Interviewer: The target is a DUF1659 domain-containing protein from Eubacteriales, with this sequence: MPIISSGVETEMVVRYQTGTTADGSPVFRQKTFSGLKMDVSDEDLYQAAATLFALLEYPLVSVTRNNRFDLAEE

The starting antibody Fv, numbered sequentially along each chain, is: VH: EVQLVQSGAEVKKPGASVKVSCKASGYTFTRYAIHWVRQAPGQGLEWIGGIDLINGTPIYRRKFQGRVTMTADTSTSTVYMELSSLRSEDTAVYYCARTHDLSLYYWGQGTLVTVSS VL: DVQVTQSPSSLSASVGDRVTITCRSSQSPSRPVQIAILSWYLHKPGKAPQLLIYEDSTRASGVPDRFSGSGSGTDFTLTISSLQPEDFATYYCMQLTVGSFTFGQGTKVEIK

Predicted complex (target, then binder):
């Protein structure tokens, strides 16, 4: 019995720097965007994050893509 | 304590320009963007644009492109918004606001601009 | 272009009532990635807008716990669990999307 992998959704986790501590260490935060289409390109994800955060002037640290799949018997 | 203090009310005729100031204090001025939002009488809030204070790079809502100019003076920690070719529908309270936590978190007290003939 | 619609446009409620305001976003289907971050504001005449909720559901500092935000994607809700006399005001949602901040048209809450 074959097992089928079906894409459910993509998440994008954006990590960005909001400041520094008193001793000079960077302060990071992150925002997760869920429910994105599985077929979206990596470049489109990154450009959306960069364009959104341009209004906020926060340096982006990373953009992480998480893909979720369901496994089932056919 | 983060404070944004705006210049006083203005009365202008149609076709003139207005320049509103927003003086920031209580934080490192170049660390955060400043945005402008207005509210016309009986209307909702409307974003106009904002300015990146590291590079002094403005981003304007398309509706205002060509009529609005945003600048900053880091020596006085002051942002300016100039709106040209004023019309009666530009009558509004104009707010500056500073970003924080992915939102417009701190707001100035507002500046009433009245455009009347 | 982004369209943000609040519902209702106005309402009347009594002190102690539960009030619910919705915010719906529409972004062009041609955008390859449709993301947004939602905030809620309270606005009273003669005062600056006051941030209530940021990042969809996080209460801003000093905001009473009767205010809560929920929702995701394109549909968001502000709930006031027990309306107080000081809560009569106009409420706005604001969506940060790719390239813009967009406010809803506002919801006027009248105490009656």
């Amino acid at each position: 019995m074959p097992i089928i992998s079906s894409g459910v959704e993509t998440e994008m986790v954006v990590r960005y720097q909001t400041g520094t501590t008193a001793d000079g260490s960077p302060v990071f935060r992150q925002k997760t965007f869920s429910g994105l289409k599985m077929d979206v390109s990596d470049e489109d994800l990154y450009q959306a994050a960069a364009t959104l955060f341009a209004l906020l002037e926060y340096p982006l640290v990373s953009v992480t893509r998480n893909n979720r799949f369901d496994l089932a018997e056919e | 304590e983060v404070q944004l203090v705006q210049s006083g009310a203005e009365v202008k005729k149609p076709g003139a320009s207005v320049k509103v100031s927003c003086k920031a204090s209580g934080y490192t001025f170049t660390r955060y963007a400043i945005h402008w939002v207005r509210q016309a009488p009986g209307q909702g809030l409307e974003w106009i644009g904002g300015i990146d204070l590291i590079n002094g790079t403005p981003i304007y809502r398309r509706k205002f492109q060509g009529r609005v100019t945003m600048t900053a003076d880091t020596s006085t920690s002051t942002v300016y918004m100039e709106l040209s070719s004023l019309r009666s529908e530009d009558t509004a309270v104009y707010y500056c606001a500073r970003t924080h936590d992915l939102s417009l978190y701190y707001w100035g007290q507002g500046t009433l601009v009245t455009v009347s003939s | 272009d982004v369209q943000v619609t609040q519902s209702p446009s106005s309402l009347s409620a009594s002190v102690g009532d539960r009030v619910t305001i919705t915010c719906r976003s529409s972004q062009s289907p041609s955008r390859p990635v449709q993301i947004a971050i939602l905030s809620w504001y309270l606005h009273k005449p003669g005062k600056a807008p006051q941030l209530l909720i940021y990042e969809d559901s996080t209460r801003a500092s000093g905001v009473p716990d009767r205010f809560s935000g929920s929702g995701s994607g394109t549909d968001f809700t502000l709930t006031i669990s027990s309306l107080q006399p000081e809560d009569f005001a106009t409420y706005y949602c604001m969506q940060l999307t790719v390239g813009s901040f967009t406010f809803g048209q506002g919801t006027k809450v009248e105490i009656k």

Designer: All structures and outcomes here come from computational prediction, and none is measured.

Interviewer: What happens with heavy-chain T30Y and light-chain T97I?

Designer: Predicted binding is essentially unchanged, so the starting design remains the parent, the best design so far. Both positions are peripheral. Heavy-chain Thr30 in CDR-H1 only grazes target Glu57, and tyrosine finds no steady partner. In CDR-L3, light-chain Thr97 brushes target Leu52 and Leu55, and isoleucine brushes just Leu55.

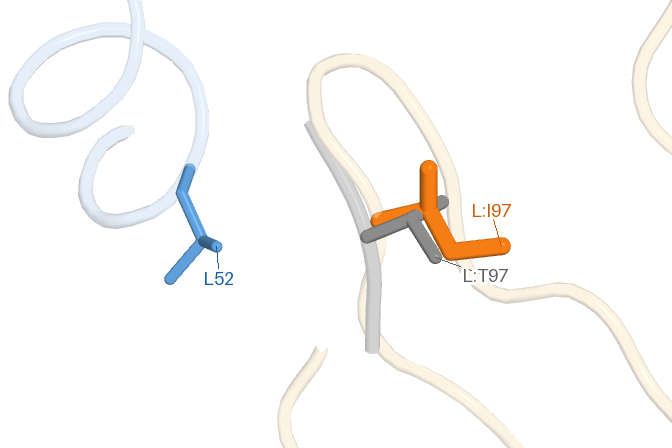
Light-chain T97I is shown with target Leu52, with the old side chain gray, the new one orange and the target blue. Here and below, any dashes link polar atoms that lie close in one sampled model; the description keeps to bonds found in a majority of the models.

Interviewer: What about heavy-chain D52R?

Designer: The modelled interface improves, and this mutant becomes the parent. The CDR-H2 aspartate holds a negative charge close to the target's negative Glu57. Arginine instead rests against target Ala54 and hydrogen-bonds to the backbone of target Leu56. Relief of repulsion and a longer reach probably both contribute.

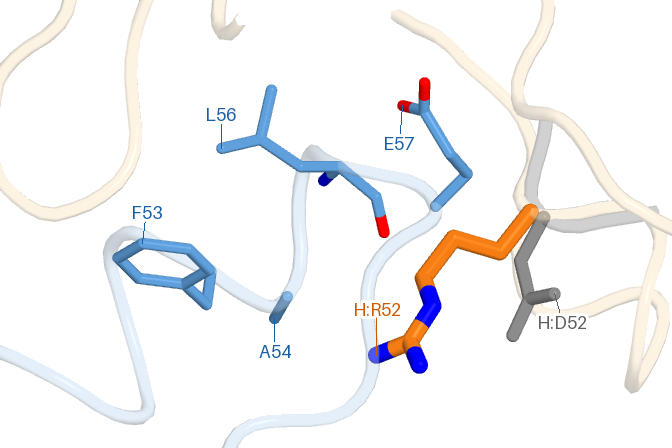
Heavy-chain D52R is shown with target Phe53, Ala54, Leu56 and Glu57.

Interviewer: How does heavy-chain A33N/H100F fare?

Designer: It is predicted to be tolerated, without benefit, and the parent stays. Unlike alanine, the CDR-H1 asparagine hydrogen-bonds to the target backbone at Leu55 and Leu56. The CDR-H3 phenylalanine, like histidine, only skims target Glu57 and Tyr58. Heavy-chain Arg52 loses its contact with target Ala54, which may offset the new bonds.

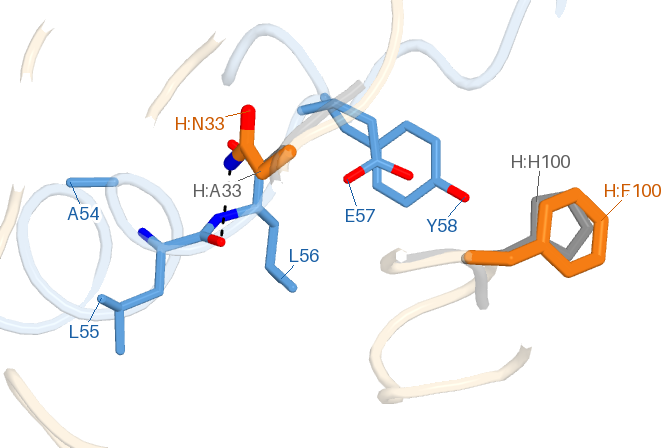
Heavy-chain A33N/H100F is shown with target Ala54, Leu55, Leu56, Glu57 and Tyr58.

Interviewer: And light-chain I35F/G99F?

Designer: Predicted binding is reduced, so neither change is kept. Light-chain Ile35 in CDR-L1 fits among target Met12, Phe33, Ala48 and Leu52, whereas phenylalanine retains only Phe33 and Leu52. The CDR-L3 phenylalanine, like the glycine it replaces, hardly engages the target. Rigid rings may fit poorly here, but either change could be responsible.

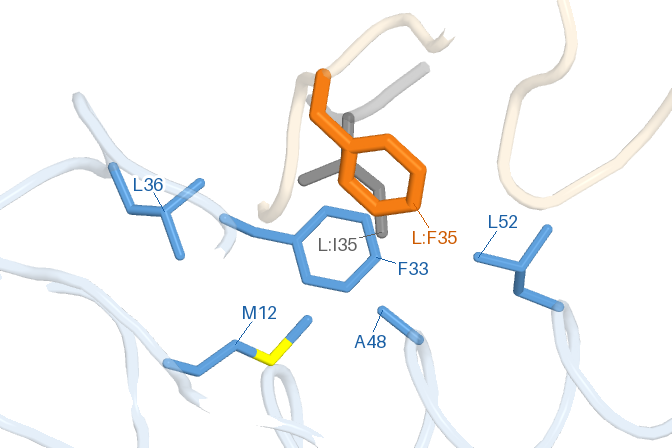
Light-chain I35F is shown with target Met12, Phe33, Leu36, Ala48 and Leu52.

Interviewer: What does light-chain L96P/F101V do?

Designer: The modelled interface deteriorates sharply, and the parent stands. In CDR-L3, light-chain Leu96 lies against target Leu52, Leu55 and Leu56, while light-chain Phe101 also covers Leu55. Proline loses target Leu55, and valine scarcely reaches it. Uncovering that hydrophobic side chain may be costly, and proline could also distort the loop.

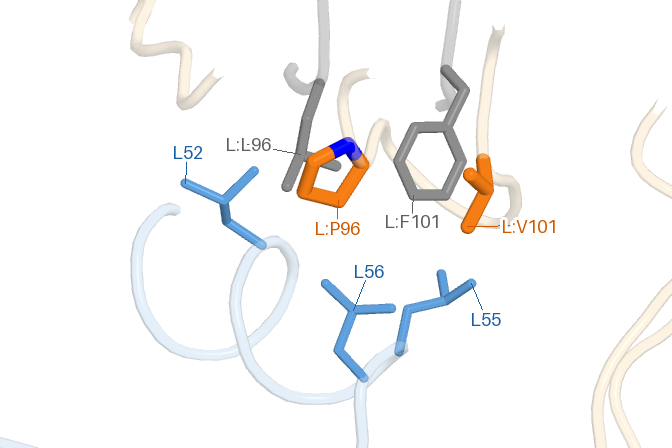
Light-chain L96P/F101V is shown with target Leu52, Leu55 and Leu56.

Interviewer: What is the outcome for heavy-chain R52F/I59F?

Designer: This CDR-H2 pair is predicted to be damaging and is dropped. Both phenylalanines meet target Leu55, but neither keeps the original contact with target Ala54, and arginine's bond to the backbone of target Leu56 disappears. Heavy-chain His35 also loses its bond to the backbone of target Leu55. Hydrophobic bulk seems a poor substitute for these polar contacts.

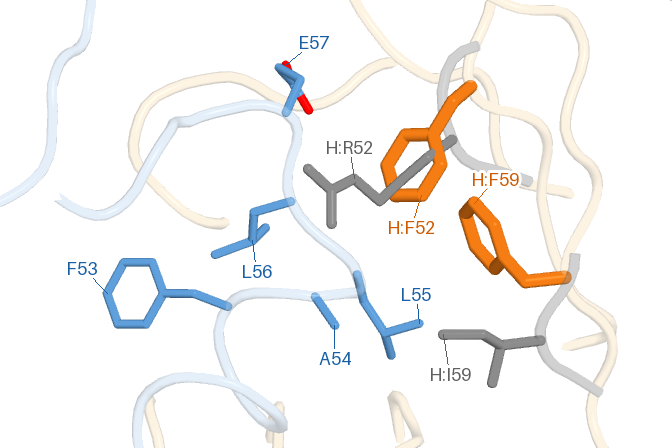
Heavy-chain R52F/I59F is shown with target Phe53, Ala54, Leu55, Leu56 and Glu57.

Interviewer: How about light-chain P32E/L96Y?

Designer: Predicted binding is greatly reduced, so the parent is retained. Light-chain Pro32 in CDR-L1 sits against target Asp44, and glutamate brings a like charge there. The tyrosine keeps leucine's partners and adds a bond to the backbone of target Leu52, but light-chain Ile35 loses contact with that residue. Repulsion, crowding or both could explain the result.

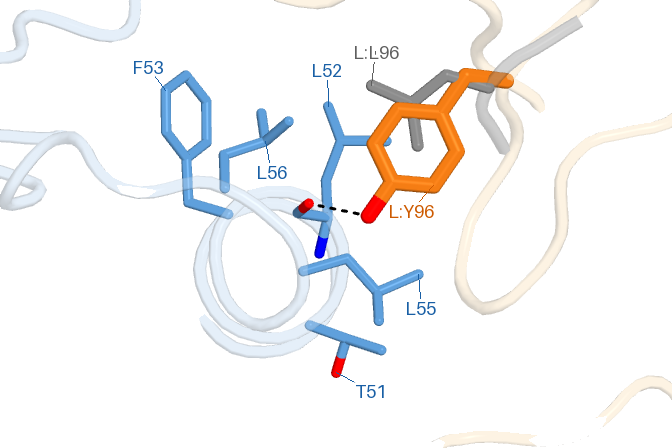
Light-chain L96Y is shown with target Thr51, Leu52, Phe53, Leu55 and Leu56.

Interviewer: What comes of heavy-chain Y32H/D101H?

Designer: It is predicted to be advantageous, and both changes enter the parent. In CDR-H1, tyrosine simply leans on target Glu57, while histidine hydrogen-bonds to it. In CDR-H3, aspartate's salt bridge to target Arg29 becomes a histidine hydrogen bond, and the backbone bond to target Tyr58 persists. A polar partner for Glu57 may be the benefit, though neither change is seen alone.

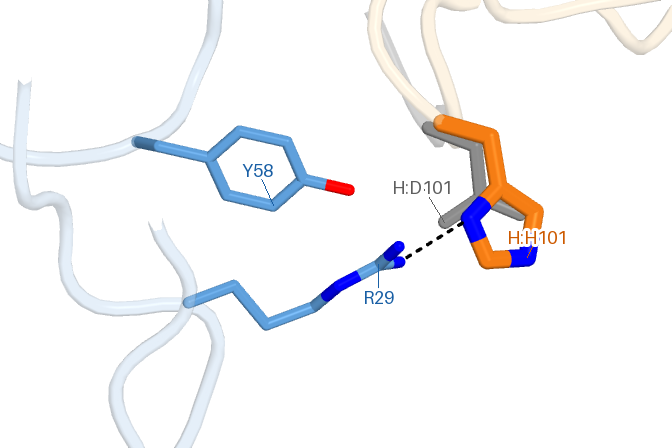
Heavy-chain D101H is shown with target Arg29 and Tyr58.

Interviewer: And light-chain I35V/F101V?

Designer: Predicted binding is about unchanged, and the parent stays. Light-chain Val35 keeps target Phe33 but gives up Met12 and Leu52, and light-chain Val101 has little hold on target Leu55. The contacts do not explain why these losses cost so little. Since F101V is tolerated here, proline looks the likelier problem in light-chain L96P/F101V, although the parents differ.

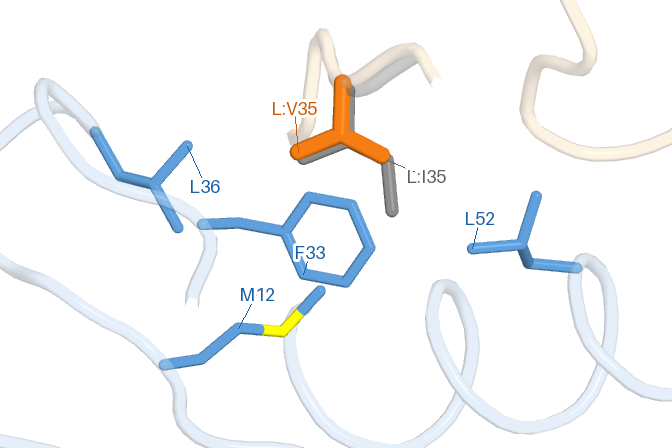
Light-chain I35V is shown with target Met12, Phe33, Leu36 and Leu52.

Interviewer: Where does light-chain L96I/G99E land?

Designer: The modelled interface deteriorates, and the mutant is set aside. Isoleucine holds target Leu52 but loses leucine's contacts with target Leu55 and Leu56, while glutamate finds no lasting partner. Heavy-chain His35 and Trp47 also lose their packing against target Leu55. Branching closer to the backbone may suit this leucine cluster poorly, though the glutamate could contribute.

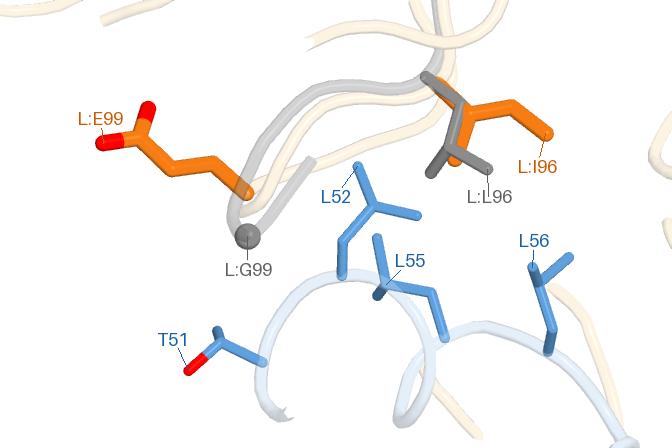
Light-chain L96I/G99E is shown with target Thr51, Leu52, Leu55 and Leu56.

Interviewer: What about heavy-chain R52K with light-chain D56P?

Designer: The pair is predicted to be tolerated, but it does not replace the parent. Lysine keeps arginine's contact with target Ala54 and bonds to the target backbone at Phe53 and Leu56, suggesting that either long, positive side chain can serve. The CDR-L2 proline removes aspartate's salt bridge to target Lys31, so a gain and a loss might also be cancelling.

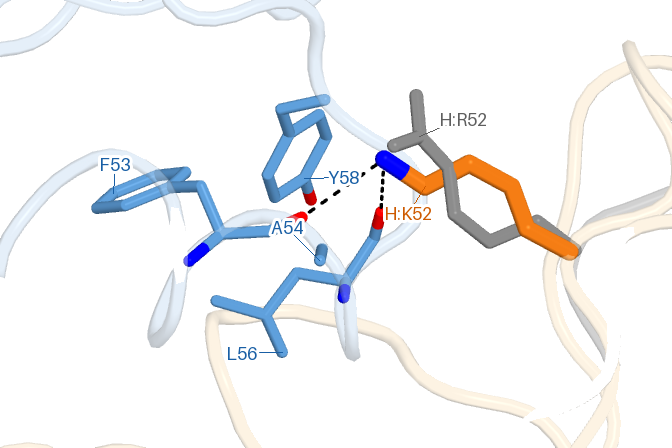
Heavy-chain R52K is shown with target Phe53, Ala54, Leu56 and Tyr58.

Interviewer: What happens with heavy-chain R52D?

Designer: Predicted binding is reduced, so arginine stays. Where arginine lies against target Ala54, aspartate makes only glancing contact with target Ala54, Leu56 and Glu57. This single reversal agrees with the earlier forward change, and suggests that a short, acidic side chain is a poor match for this stretch.

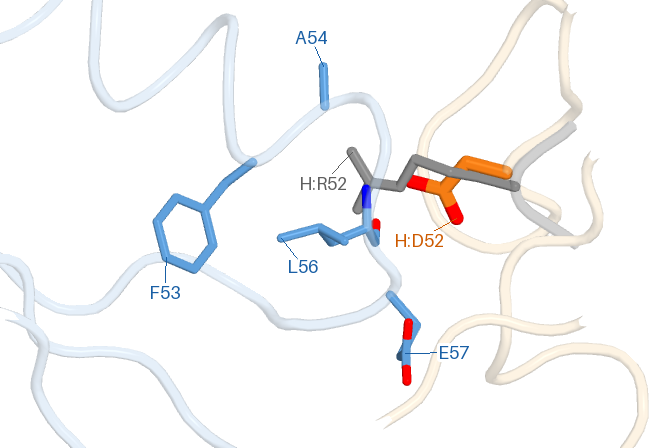
Heavy-chain R52D is shown with target Phe53, Ala54, Leu56 and Glu57.

Interviewer: How does light-chain L38A/V98P compare?

Designer: Predicted binding is improved, making this the new parent. In CDR-L3, proline keeps valine's contacts with Ala48 and Thr51 on the target helix and adds Leu52. Neighbouring light-chain Gly99 gains a hydrogen bond between its backbone and that of target Thr51, so proline may shape the loop favorably. Neither residue at light-chain position 38 in CDR-L1 steadily touches the target, but an indirect effect is possible.

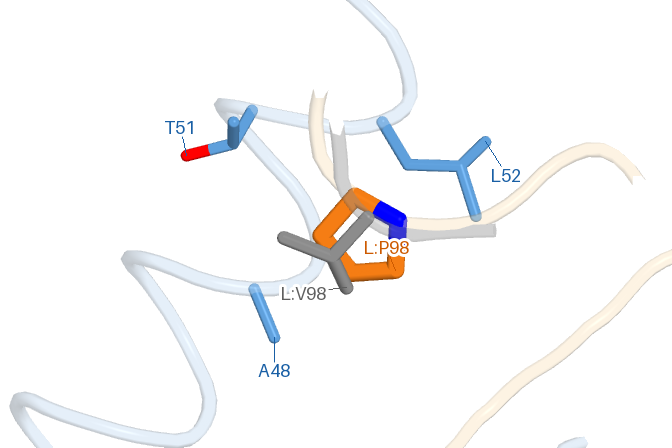
Light-chain V98P is shown with target Ala48, Thr51 and Leu52.

Interviewer: And heavy-chain T99D/L102V?

Designer: This CDR-H3 mutant is predicted to be damaging and is not carried forward. Threonine hydrogen-bonds to target Glu57, while aspartate bonds to its backbone and brings negative charge nearby. Leucine touches target Tyr16, Phe53 and Tyr58, whereas the shorter valine meets Tyr16 and Leu56. Lost aromatic contacts or the added charge may outweigh a new salt bridge between heavy-chain Arg52 and target Glu57.

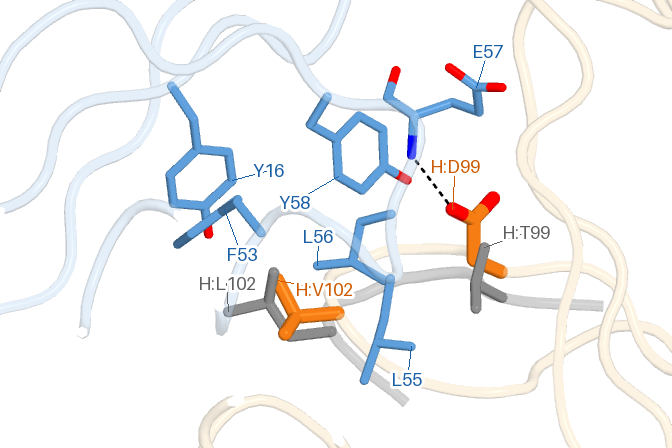
Heavy-chain T99D/L102V is shown with target Tyr16, Phe53, Leu55, Leu56, Glu57 and Tyr58.

Interviewer: What does light-chain D56Y do?

Designer: The modelled interface holds about level, and the parent stays. Tyrosine gives up the salt bridge to target Lys31 and makes no stable contact of its own. Adjacent light-chain Glu55 picks up that lysine, which may compensate.

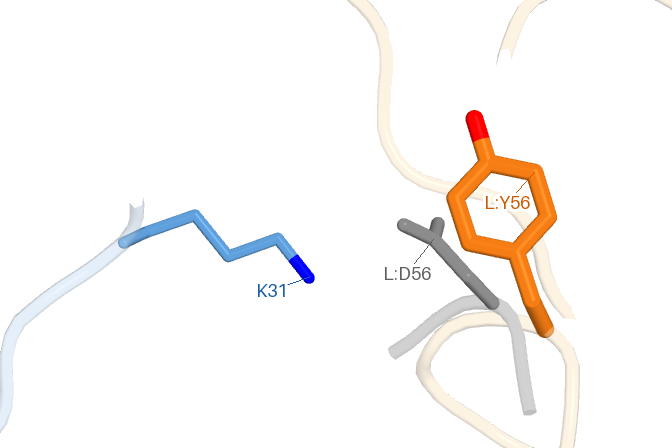
Light-chain D56Y is shown with target Lys31.

Interviewer: How about light-chain S100M?

Designer: Predicted binding is effectively unchanged, so serine remains. Both side chains at this CDR-L3 position merely brush target Leu55, and methionine's extra hydrophobic length apparently finds nothing more to cover.

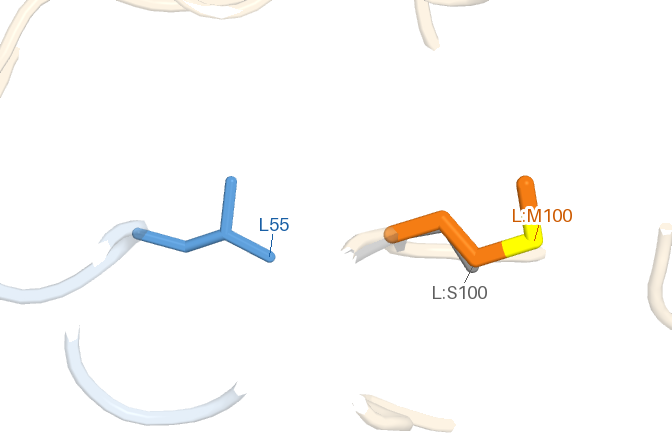
Light-chain S100M is shown with target Leu55.

Interviewer: What about heavy-chain A33T with light-chain G99Y?

Designer: The combination is predicted to be tolerated, without displacing the parent. Threonine, like alanine, stays at the fringe of target Leu55, Leu56 and Glu57. Tyrosine bonds to target Gln47 and rests on target Thr51, but glycine's backbone bond to Thr51 goes, in what may be an even trade.

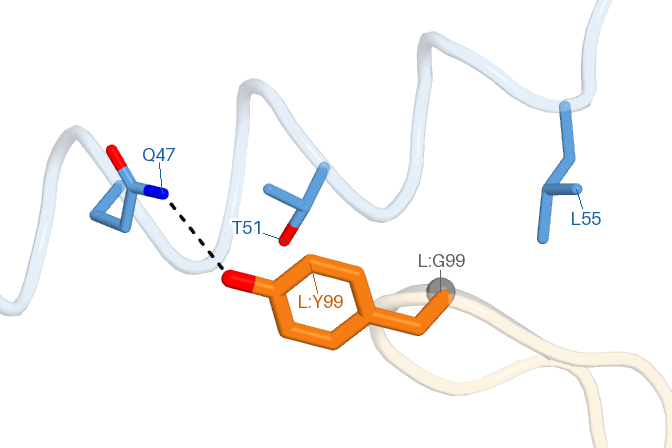
Light-chain G99Y is shown with target Gln47, Thr51 and Leu55.

Interviewer: Which design is best overall?

Designer: It carries heavy-chain Y32H/D52R/D101H and light-chain L38A/V98P. Its predicted binding is greatly improved over the start, and its interface is modelled with confidence. Its sequence is: VH: EVQLVQSGAEVKKPGASVKVSCKASGYTFTRHAIHWVRQAPGQGLEWIGGIRLINGTPIYRRKFQGRVTMTADTSTSTVYMELSSLRSEDTAVYYCARTHHLSLYYWGQGTLVTVSS VL: DVQVTQSPSSLSASVGDRVTITCRSSQSPSRPVQIAIASWYLHKPGKAPQLLIYEDSTRASGVPDRFSGSGSGTDFTLTISSLQPEDFATYYCMQLTPGSFTFGQGTKVEIK

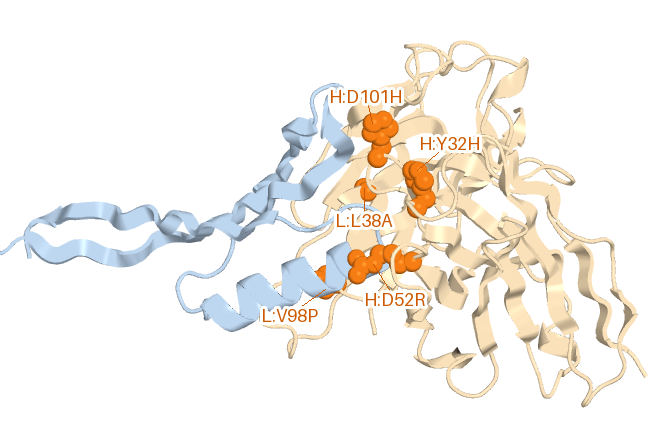
The whole final complex is shown with the target pale blue, the binder pale orange and the side chains that differ from the start as orange spheres.

Interviewer: What does this target want from a binder?

Designer: The predictions favor closely fitted hydrophobic cover for target Ala48, Leu52, Leu55 and Leu56. Light-chain Val33, Ile35, Leu96, Pro98 and Phe101 supply it, along with heavy-chain His35, Trp47 and Ile59. Leucine looks safest at light-chain 96, since every mutant replacing it reduces predicted binding, though each carries a second change. Heavy-chain Leu102 covers the target's aromatic Tyr16, Phe53 and Tyr58.

Around target Glu57 and the nearby backbone, the predictions favor hydrogen-bonding side chains, such as heavy-chain His32, His35 and Thr99, and a long, positive residue at heavy-chain 52. Arginine there is the best-supported choice, because single changes in both directions agree.

They disfavor mutants that put acids near target Glu57 or Asp44, add aromatic bulk at light-chain 35 or heavy-chain 52 and 59, or shorten heavy-chain Leu102, although most of this evidence comes from paired changes. Larger side chains at the margins, such as heavy-chain 30 or light-chain 100, offer no predicted gain.